# Minibinder design against an Imm33 immunity protein

The target was an Imm33 domain-containing immunity protein from Actinomycetes.

Target sequence: MDYPICIENAGTCLVTSSVLGREARVQFMVREPSAAPGDTGWRFMSQIDTDETLQDPSAWHVVDYNLACALEPALIGIWSFEVGSDLQLVDVDGRPQIWDTPSGQEISYETSICRPRRPPESSRDSPDRCQIGSSTSSASG

Starting binder: NLTAAEVLVEGFRSNPLVPEILDRFIAAVRRLLAGDESAREEARRLYEEAEERLGVKLVSFEKFLEQMKEYYAQ

Folding the sequences together gives this model.
């Protein structure tokens, strides 16, 4: 495929049609439990996605994580964040930042608000958003 | 040419885990692309440090550069 490979064996993720078609930039990044071998659990959505979009299985597409990174390079740095992460990509004063949705605070190296660690077993801070039809995509192949 | 490299570097700029090495990495890559081969090892080292801090397994620095040049050089 014609996109850069930045992360070896990165696995797959789900993106909405608005993200894949470049209609809008990735804004919401949620990591859910893996649905199939190779699935990172990452789900990426844009500001124009609605609850209807998120519940429509045909609006979700399985892609290589590296393709998602080509669409939005900021995703390179969150690959290792734990399952249950609920993040947003926010422009603040012309600089893109990653924010933790439950706390409403920016994630930075100097703050440990949402650290990328092997997760504790019961550490879930955000509700699941996009699990329904996406587990039936290419994961069963 | 530099546009492809700058898009990649800008993506890294939003990463909260490696802010202090990113400016040095950008500067080293720019020097390397401008023909200063002495910047290559510094750029590779910074790239590998970022890889370690991010907790991901990145492709090699040389493969990274080749792919970015090919993908973004329009």
């Amino acid at each position: 495929m014609d996109y850069p490979i930045c992360i070896e064996n990165a696995g797959t993720c789900l993106v909405t049609s608005s993200v894949l078609g470049r209609e809008a930039r990735v804004q919401f990044m949620v990591r859910e439990p893996s649905a199939a071998p190779g699935d990172t659990g990452w789900r990426f959505m844009s500001q124009i996605d609605t609850d209807e979009t998120l519940q429509d299985p045909s609006a979700w597409h399985v892609v290589d994580y590296n393709l998602a990174c080509a669409l939005e390079p900021a995703l390179i740095g969150i690959w290792s964040f734990e399952v249950g992460s609920d993040l947003q990509l926010v422009d603040v004063d012309g600089r893109p930042q990653i924010w933790d949705t439950p706390s409403g605070q920016e994630i930075s190296y100097e703050t440990s608000i949402c650290r990328p660690r092997r997760p504790p077993e019961s550490s879930r801070d955000s509700p699941d958003r996009c699990q329904i039809g996406s587990s039936t995509s290419s994961a069963s192949g | 040419n530099l546009t492809a490299a700058e898009v990649l570097v800008e993506g890294f700029r939003s990463n909260p885990l490696v802010p202090e090495i990113l400016d040095r990495f950008i500067a080293a890559v720019r020097r390397l692309l401008a023909g200063d081969e002495s910047a290559r090892e510094e750029a590779r080292r910074l790239y590998e440090e970022a890889e370690e801090r991010l907790g991901v397994k990145l492709v090699s620095f040389e493969k990274f550069l080749e792919q970015m040049k090919e993908y973004y050089a329009q």

All structures and mutation effects described here were computed by comparing predicted complexes, and none was measured.

## 1. E10W/L58Y/V59K

E10W/L58Y/V59K greatly reduced predicted binding, so the starting binder remained the working design. Binder Val59, in a loop, had packed against target Ile5, Cys6 and Glu8 and formed a backbone hydrogen bond with Cys6. Neighbouring Leu58 had only grazed the target, and Glu10 in helix 1 had no consistent contact. The variant could not be placed reliably, though a charged lysine may suit the largely nonpolar site of Val59 poorly.

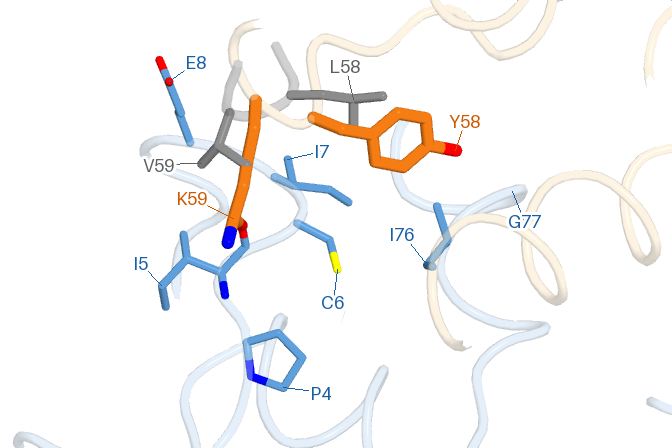
V59K and L58Y near target Ile5, Cys6, Ile7, Glu8 and Ile76, with old side chains in gray, new ones in orange and target residues in blue. These views use one predicted model apiece and draw its polar contacts as dashes; the text goes by what most predictions agree on, which may be fewer bonds.

## 2. V7A/F12K/R13T

Predicted affinity decreased sharply with V7A/F12K/R13T, and the variant was dropped. In binder helix 1, Val7 had only brushed target Pro73, Arg13 had brushed target Arg95, and Phe12 had no lasting contact. Such weak contacts did not explain the loss, and the variant's binding position was uncertain. Removing two hydrophobic side chains may have disturbed the binder's own packing.

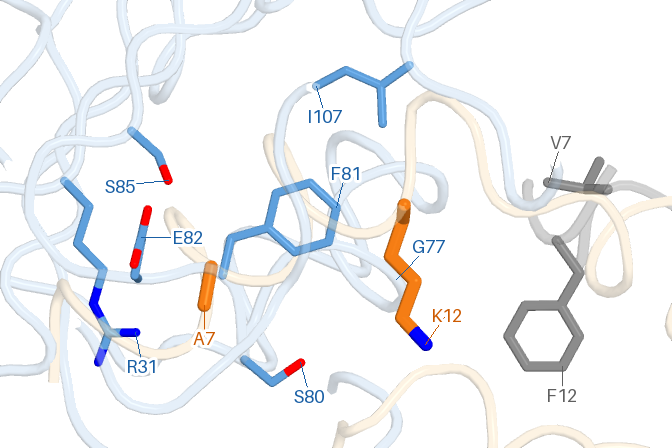
V7A and F12K, with the variant overlaid on the earlier pose, near target Gly77, Ser80, Phe81 and Ile107.

## 3. S14M/Y71F

S14M/Y71F greatly improved predicted binding and became the working design. Binder Met14 in helix 1 lay against target Ala74 and Pro96 as serine had, but offered this nonpolar surface a longer, hydrophobic side chain. Phe71 in helix 4 lost the tyrosine's contact with target Pro4.

The binder also shifted, bringing its Ala4, Val7 and Leu8 onto target Cys6, Pro73 and Ile76, respectively. This fuller engagement of helix 1 probably accounted for the gain, although neither mutation was tested alone.

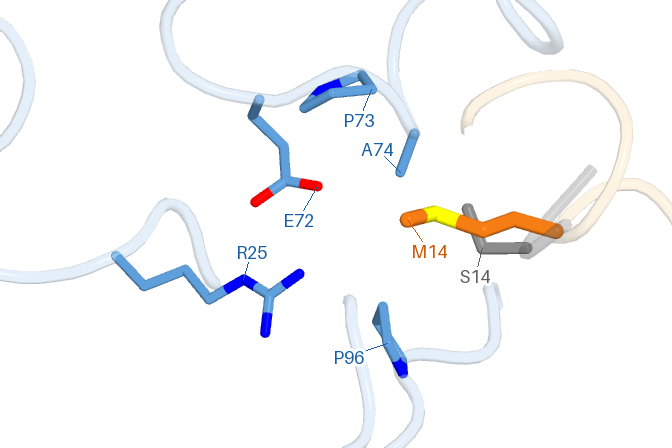
S14M beside target Pro73, Ala74 and Pro96.

## 4. V7Q/L8I

V7Q/L8I was predicted to destabilize the complex and was not kept. In binder helix 1, Val7 had packed against target Cys6, Cys69, Pro73 and Ile76, and Leu8 against Cys6 and Ile76. Neither replacement held a contact. The binder moved, and its Pro16 reached target Pro96, Gln97 and Ile98, while Ala4, Glu10 and Met14 lost contacts. A polar amide at position 7 was plausibly a poor match for the hydrophobic patch.

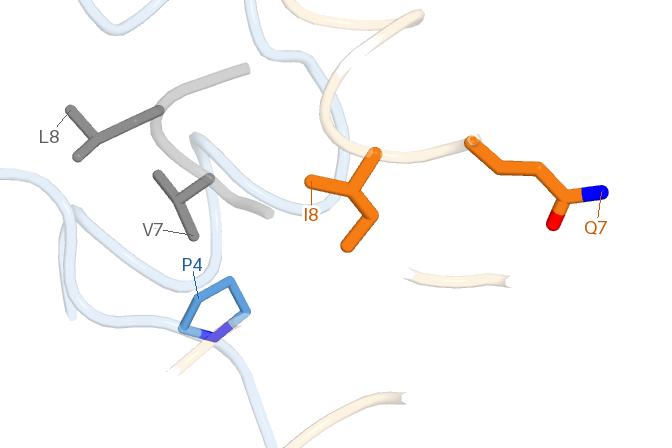
V7Q and L8I near target Pro4, with the earlier binder overlaid on the new pose.

## 5. L2M/L17Q/L54M

With L2M/L17Q/L54M, predicted affinity decreased, and the working design stayed the same. Binder Leu54 in helix 3 had rested on target Gly77 and hydrogen-bonded through its backbone to Ser80. Met54 lost both interactions and met target Ile76 instead. In the binder's loops, Gln17 still touched target Tyr109, though with a more polar side chain, and position 2 remained peripheral. The pose changed and binder Ala4 left target Cys6, so several small losses may have added up.

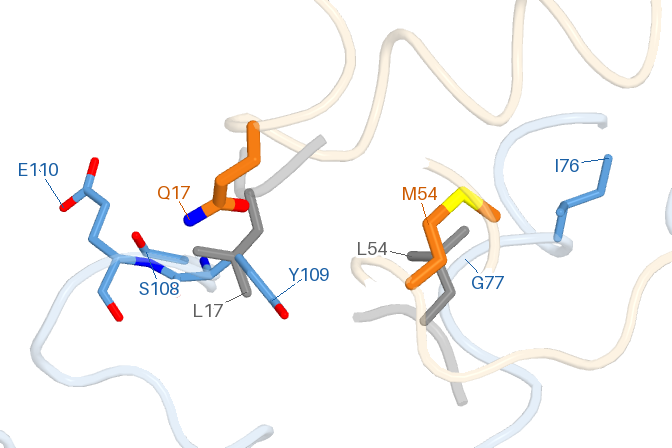
L54M and L17Q near target Ile76, Gly77 and Tyr109.

## 6. V9I/R13Y/R30E

V9I/R13Y/R30E increased predicted affinity and was carried forward. Binder positions 9 and 13 in helix 1 and position 30 in helix 2 made no consistent target contact before or after, so direct contacts did not explain the gain. The pose adjusted, however, and binder Met14 added target Pro73 to its partners. The mutations may have acted indirectly, through the seating of helix 1.

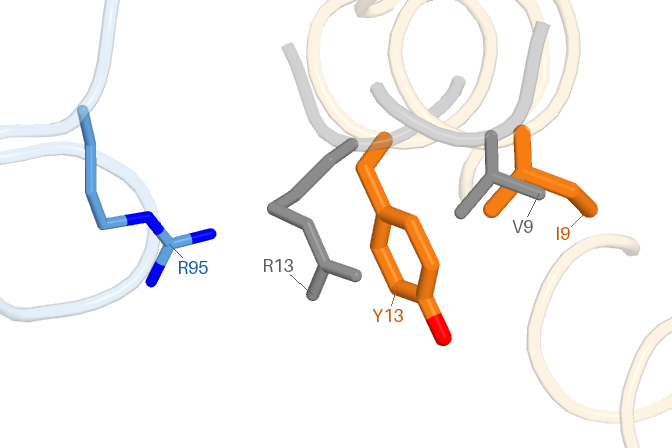
R13Y and V9I, with target Arg95.

## 7. A4V/V7I/L58F

Predicted binding was reduced by A4V/V7I/L58F, which was set aside. All three larger side chains touched more of the target. In binder helix 1, Val4 added target Pro4, and Ile7 added Pro4 and Ala70. Loop residue Phe58 packed on target Ile7 and Ile76, where leucine had made only glancing contact. Elsewhere, binder Leu17 traded target Phe81 for Tyr109. These contacts gave no clear reason for the decline, though the extra bulk may have fitted less comfortably.

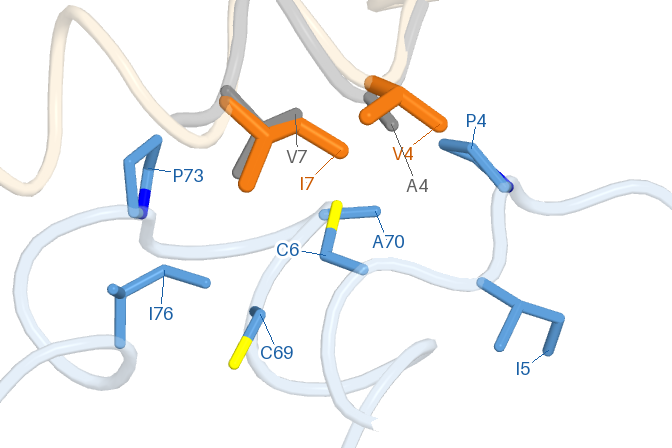
V7I and A4V against target Pro4, Cys6, Cys69, Ala70, Pro73 and Ile76.

## 8. M14G/L17E/R53K

M14G/L17E/R53K was predicted to destabilize the complex severely and was discarded. Glycine at binder position 14 gave up the methionine's packing on target Pro73, Ala74 and Pro96, and may also have loosened helix 1. Loop residue 17, now charged, left target Phe81 for Arg117. Position 53 in helix 3 lost only a marginal contact.

In the altered pose, binder Ala4 and Val7 came off target Cys6, and binder Glu10 approached the like-charged target Glu72. The loss of two hydrophobic anchors was the likeliest cause.

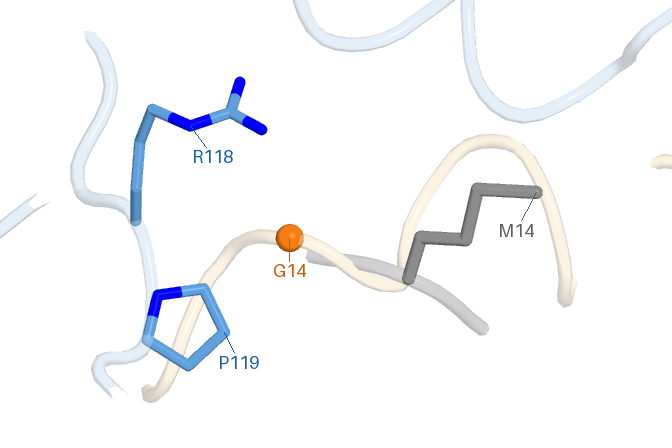
M14G near target Arg118 and Pro119, with the earlier binder overlaid on the new pose.

## 9. G11Q/L17F/G55N

G11Q/L17F/G55N caused a large drop in predicted affinity and was not adopted. Binder Phe17 spread well beyond the leucine's contact with target Phe81, reaching Gly77, Ile78, Ile98 and Ile107 to Tyr109. Gln11 in helix 1 only skimmed target Pro73, and loop residue Asn55 settled on target Ser80.

The binder repositioned, however, pulling its Ala4 off target Cys6 and its Val7 off Cys6 and Cys69. The larger ring, or side chains added where glycines had lain close to the target, may have displaced helix 1.

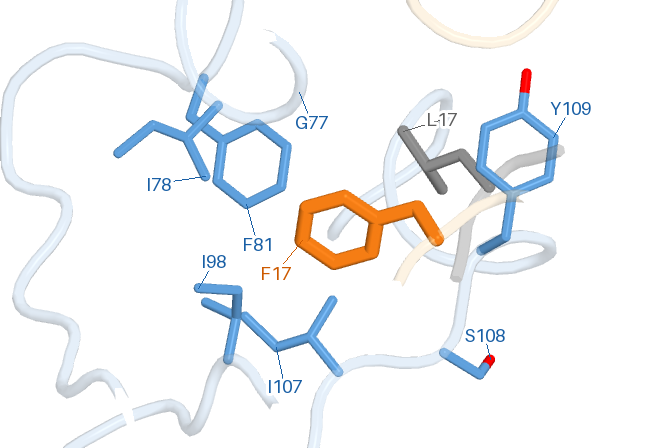
L17F among target Gly77, Ile78, Phe81, Ile98, Ile107 and Tyr109.

## 10. L2M/E10S/V59N

Predicted binding was much reduced with L2M/E10S/V59N, leaving the working design in place. Binder Asn59 kept the loop's backbone hydrogen bond with target Cys6 and added a bond to the backbone of target Ile5. Ser10 in helix 1 still touched target Pro73, as Met2 now did too. Meanwhile, binder Ala4 lost target Cys6 and binder Leu17 lost target Phe81. The extra hydrogen bond apparently did not make up for that nonpolar packing.

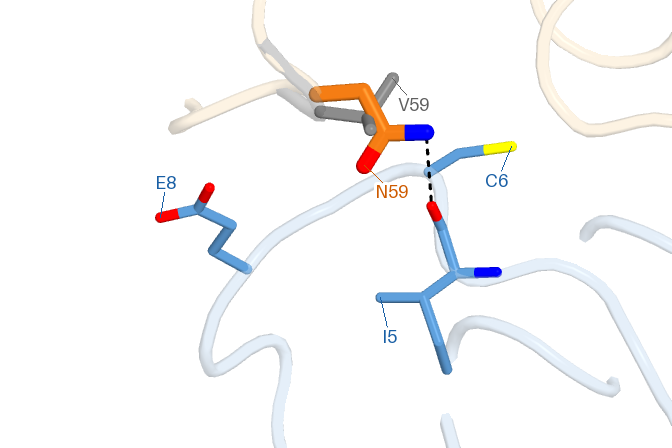
V59N beside target Ile5, Cys6 and Glu8.

## 11. L8F/L17M/E20A

For L8F/L17M/E20A, predicted affinity decreased steeply, and the mutations were not retained. Binder Phe8 in helix 1 kept target Cys6 but lost Ile76. In the following loop, Met17 lost target Phe81, and position 20 stayed clear of the target. As the binder moved, its Met14 slipped off target Pro73 and its Ala4 went from target Cys6 to Pro4. Both replacements for leucine were hydrophobic, which suggested that shape mattered too.

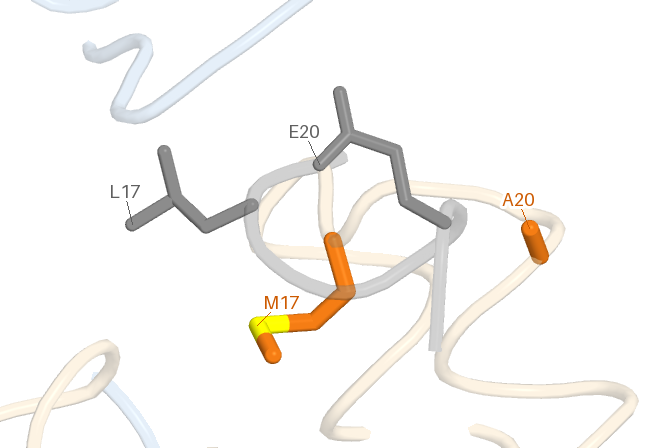
L17M and E20A, with the earlier binder overlaid on the new pose and no target residue near enough to draw.

## 12. P16I/L17F/L54K

P16I/L17F/L54K was predicted to destabilize the complex strongly and was abandoned. Binder loop residues Pro16 and Leu17 had packed on target Ile107 and Phe81, whereas their replacements only grazed target Tyr109. Lys54 in helix 3 retained the backbone bond to target Ser80 but left Gly77. Binder Ala4, Leu8 and Met14 also lost contacts as the pose changed. Without the rigid proline, the loop may have been less able to present its side chains.

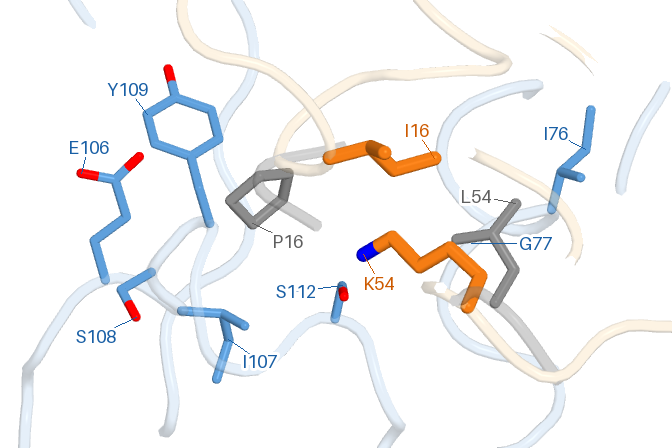
L54K and P16I near target Ile76, Gly77, Ile107 and Tyr109.

## 13. L8I/V56L/V59I

L8I/V56L/V59I improved predicted binding and became the working design. Binder Leu56, a loop residue one carbon larger than valine, kept target Ile7 and Trp79 and also reached Ile76. Ile59 preserved the backbone bond to target Cys6 and now packed against that residue. Ile8 in helix 1 held target Cys6 and Ile76, suggesting that isoleucine alone had not caused the loss in variant 4.

With a change in pose, binder Leu17 gained target Tyr109 and binder Leu58 gained target Ile7, while binder Val7 released target Ile76. Together, these conservative mutations seemed to fill the hydrophobic surface better.

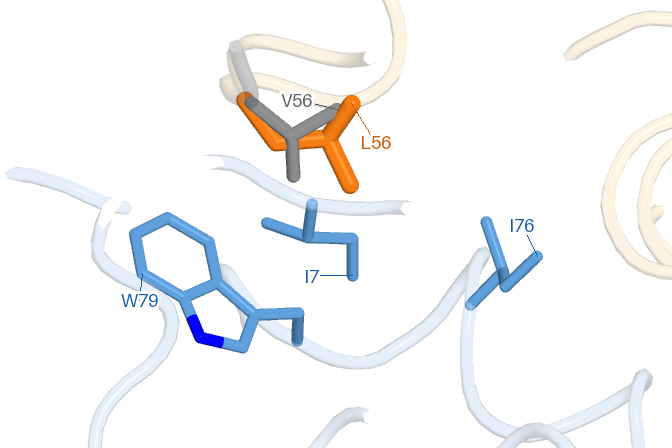
V56L against target Ile7, Ile76 and Trp79.

## 14. E10F/P16F/L56Y

Predicted affinity fell substantially with E10F/P16F/L56Y, and the variant went no further. Binder Tyr56 kept target Ile7 and Trp79, added Ser80, and exchanged packing on Ile76 for a hydrogen bond to its backbone. Phe10 in helix 1 lost target Pro73, and loop residue 16 moved from target Ile107 to Gly77. The three rings may have been too bulky, since the binder shifted and its Ala4 and Val7 lifted off target Cys6.

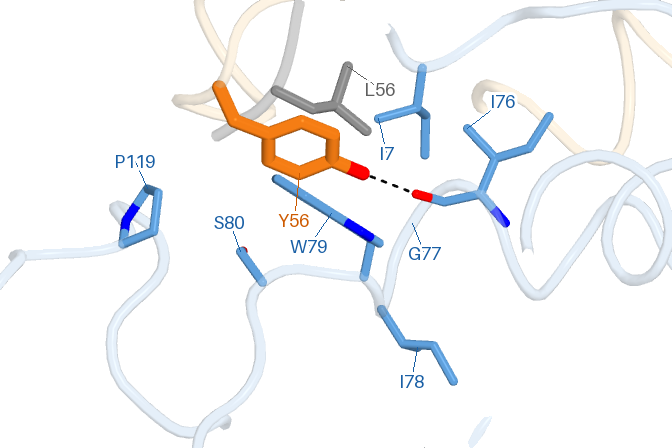
L56Y among target Ile7, Ile76, Trp79 and Ser80.

## 15. V7Q/I26V

V7Q/I26V reduced predicted binding and was not taken forward. Binder Gln7 in helix 1 stayed on target Cys6 but exchanged Cys69 and Pro73 for Pro4 and Ala70. Position 26 in helix 2 stayed away from the target. In the new pose, binder Asn15 lost its hydrogen bond to the backbone of target Gly77, and binder Leu58 left target Ile7. As in variant 4, glutamine appeared less suited than valine to this patch, though it was never tested alone.

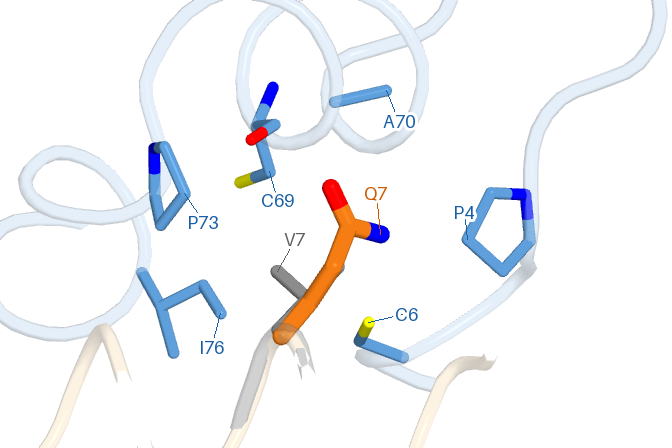
V7Q near target Pro4, Cys6, Cys69, Ala70 and Pro73, with the earlier binder overlaid on the new pose.

## 16. E10K/L54N

E10K/L54N was predicted to destabilize the complex and was not kept. Binder Lys10 in helix 1 still packed on target Pro73 despite the reversed charge. Asn54 in helix 3 kept the backbone bond to target Ser80 but no longer covered Gly77. Binder Asn15 also lost Gly77, and binder Leu58 lost target Ile7. Methionine and lysine at position 54 had likewise left Gly77, suggesting that leucine fitted this spot best.

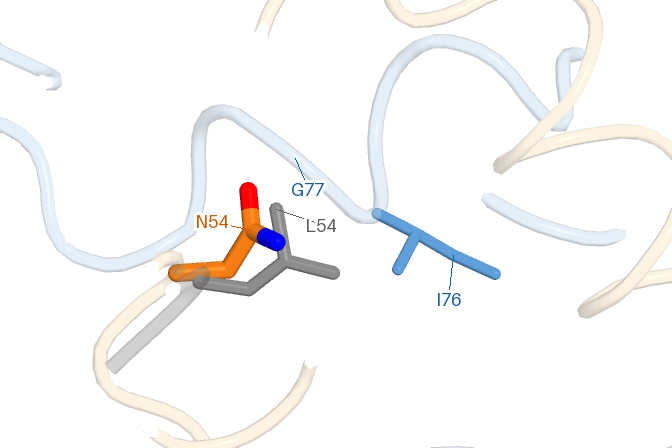
L54N beside target Ile76 and Gly77.

The best design overall was variant 13, which combined S14M/Y71F, V9I/R13Y/R30E and L8I/V56L/V59I. Its predicted binding was greatly improved over the starting binder, and its interface was modelled with confidence.

Final binder: NLTAAEVIIEGFYMNPLVPEILDRFIAAVERLLAGDESAREEARRLYEEAEERLGLKLISFEKFLEQMKEFYAQ

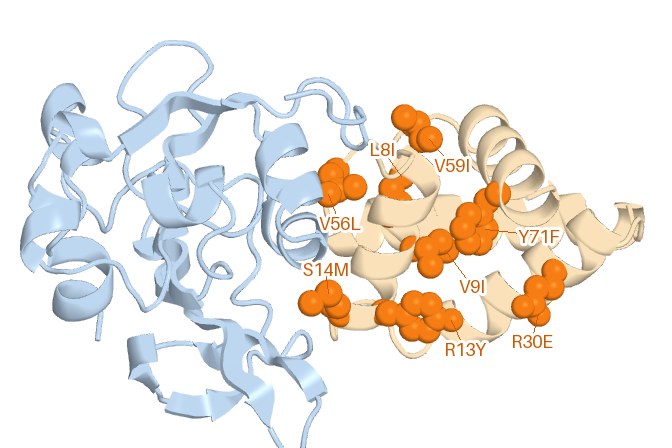
The whole final complex, with the target in pale blue, the binder in pale orange and side chains that differ from the start as orange spheres.

The predictions favored a binder that laid aliphatic side chains along the target's nonpolar surface. Helix 1 used small Ala4 and branched Val7 and Ile8 to cover target Cys6, Cys69, Pro73 and Ile76, while the longer Met14 spanned target Pro73, Ala74 and Pro96. In the next loop, binder Pro16 met target Ile107, and Leu17 met target Phe81 and Tyr109. Binder Leu54, Leu56, Leu58 and Ile59 together covered target Gly77, Ile76, Trp79, Ile7 and Cys6. The hydrogen bonds relied on backbone groups, linking binder Asn15, Leu54, Lys57 and Ile59 to target Gly77, Ser80, Glu8 and Cys6, respectively.

The predictions disfavored variants with polar or charged side chains at binder positions 7, 17, 54 and 59, or aromatic rings at 8, 10, 16, 17, 56 and 58, although these were always tested alongside other mutations. Extra contacts at one site were often accompanied by losses at another. Modest changes in side-chain size fared best when helix 1 stayed seated on target Cys6 and Pro73.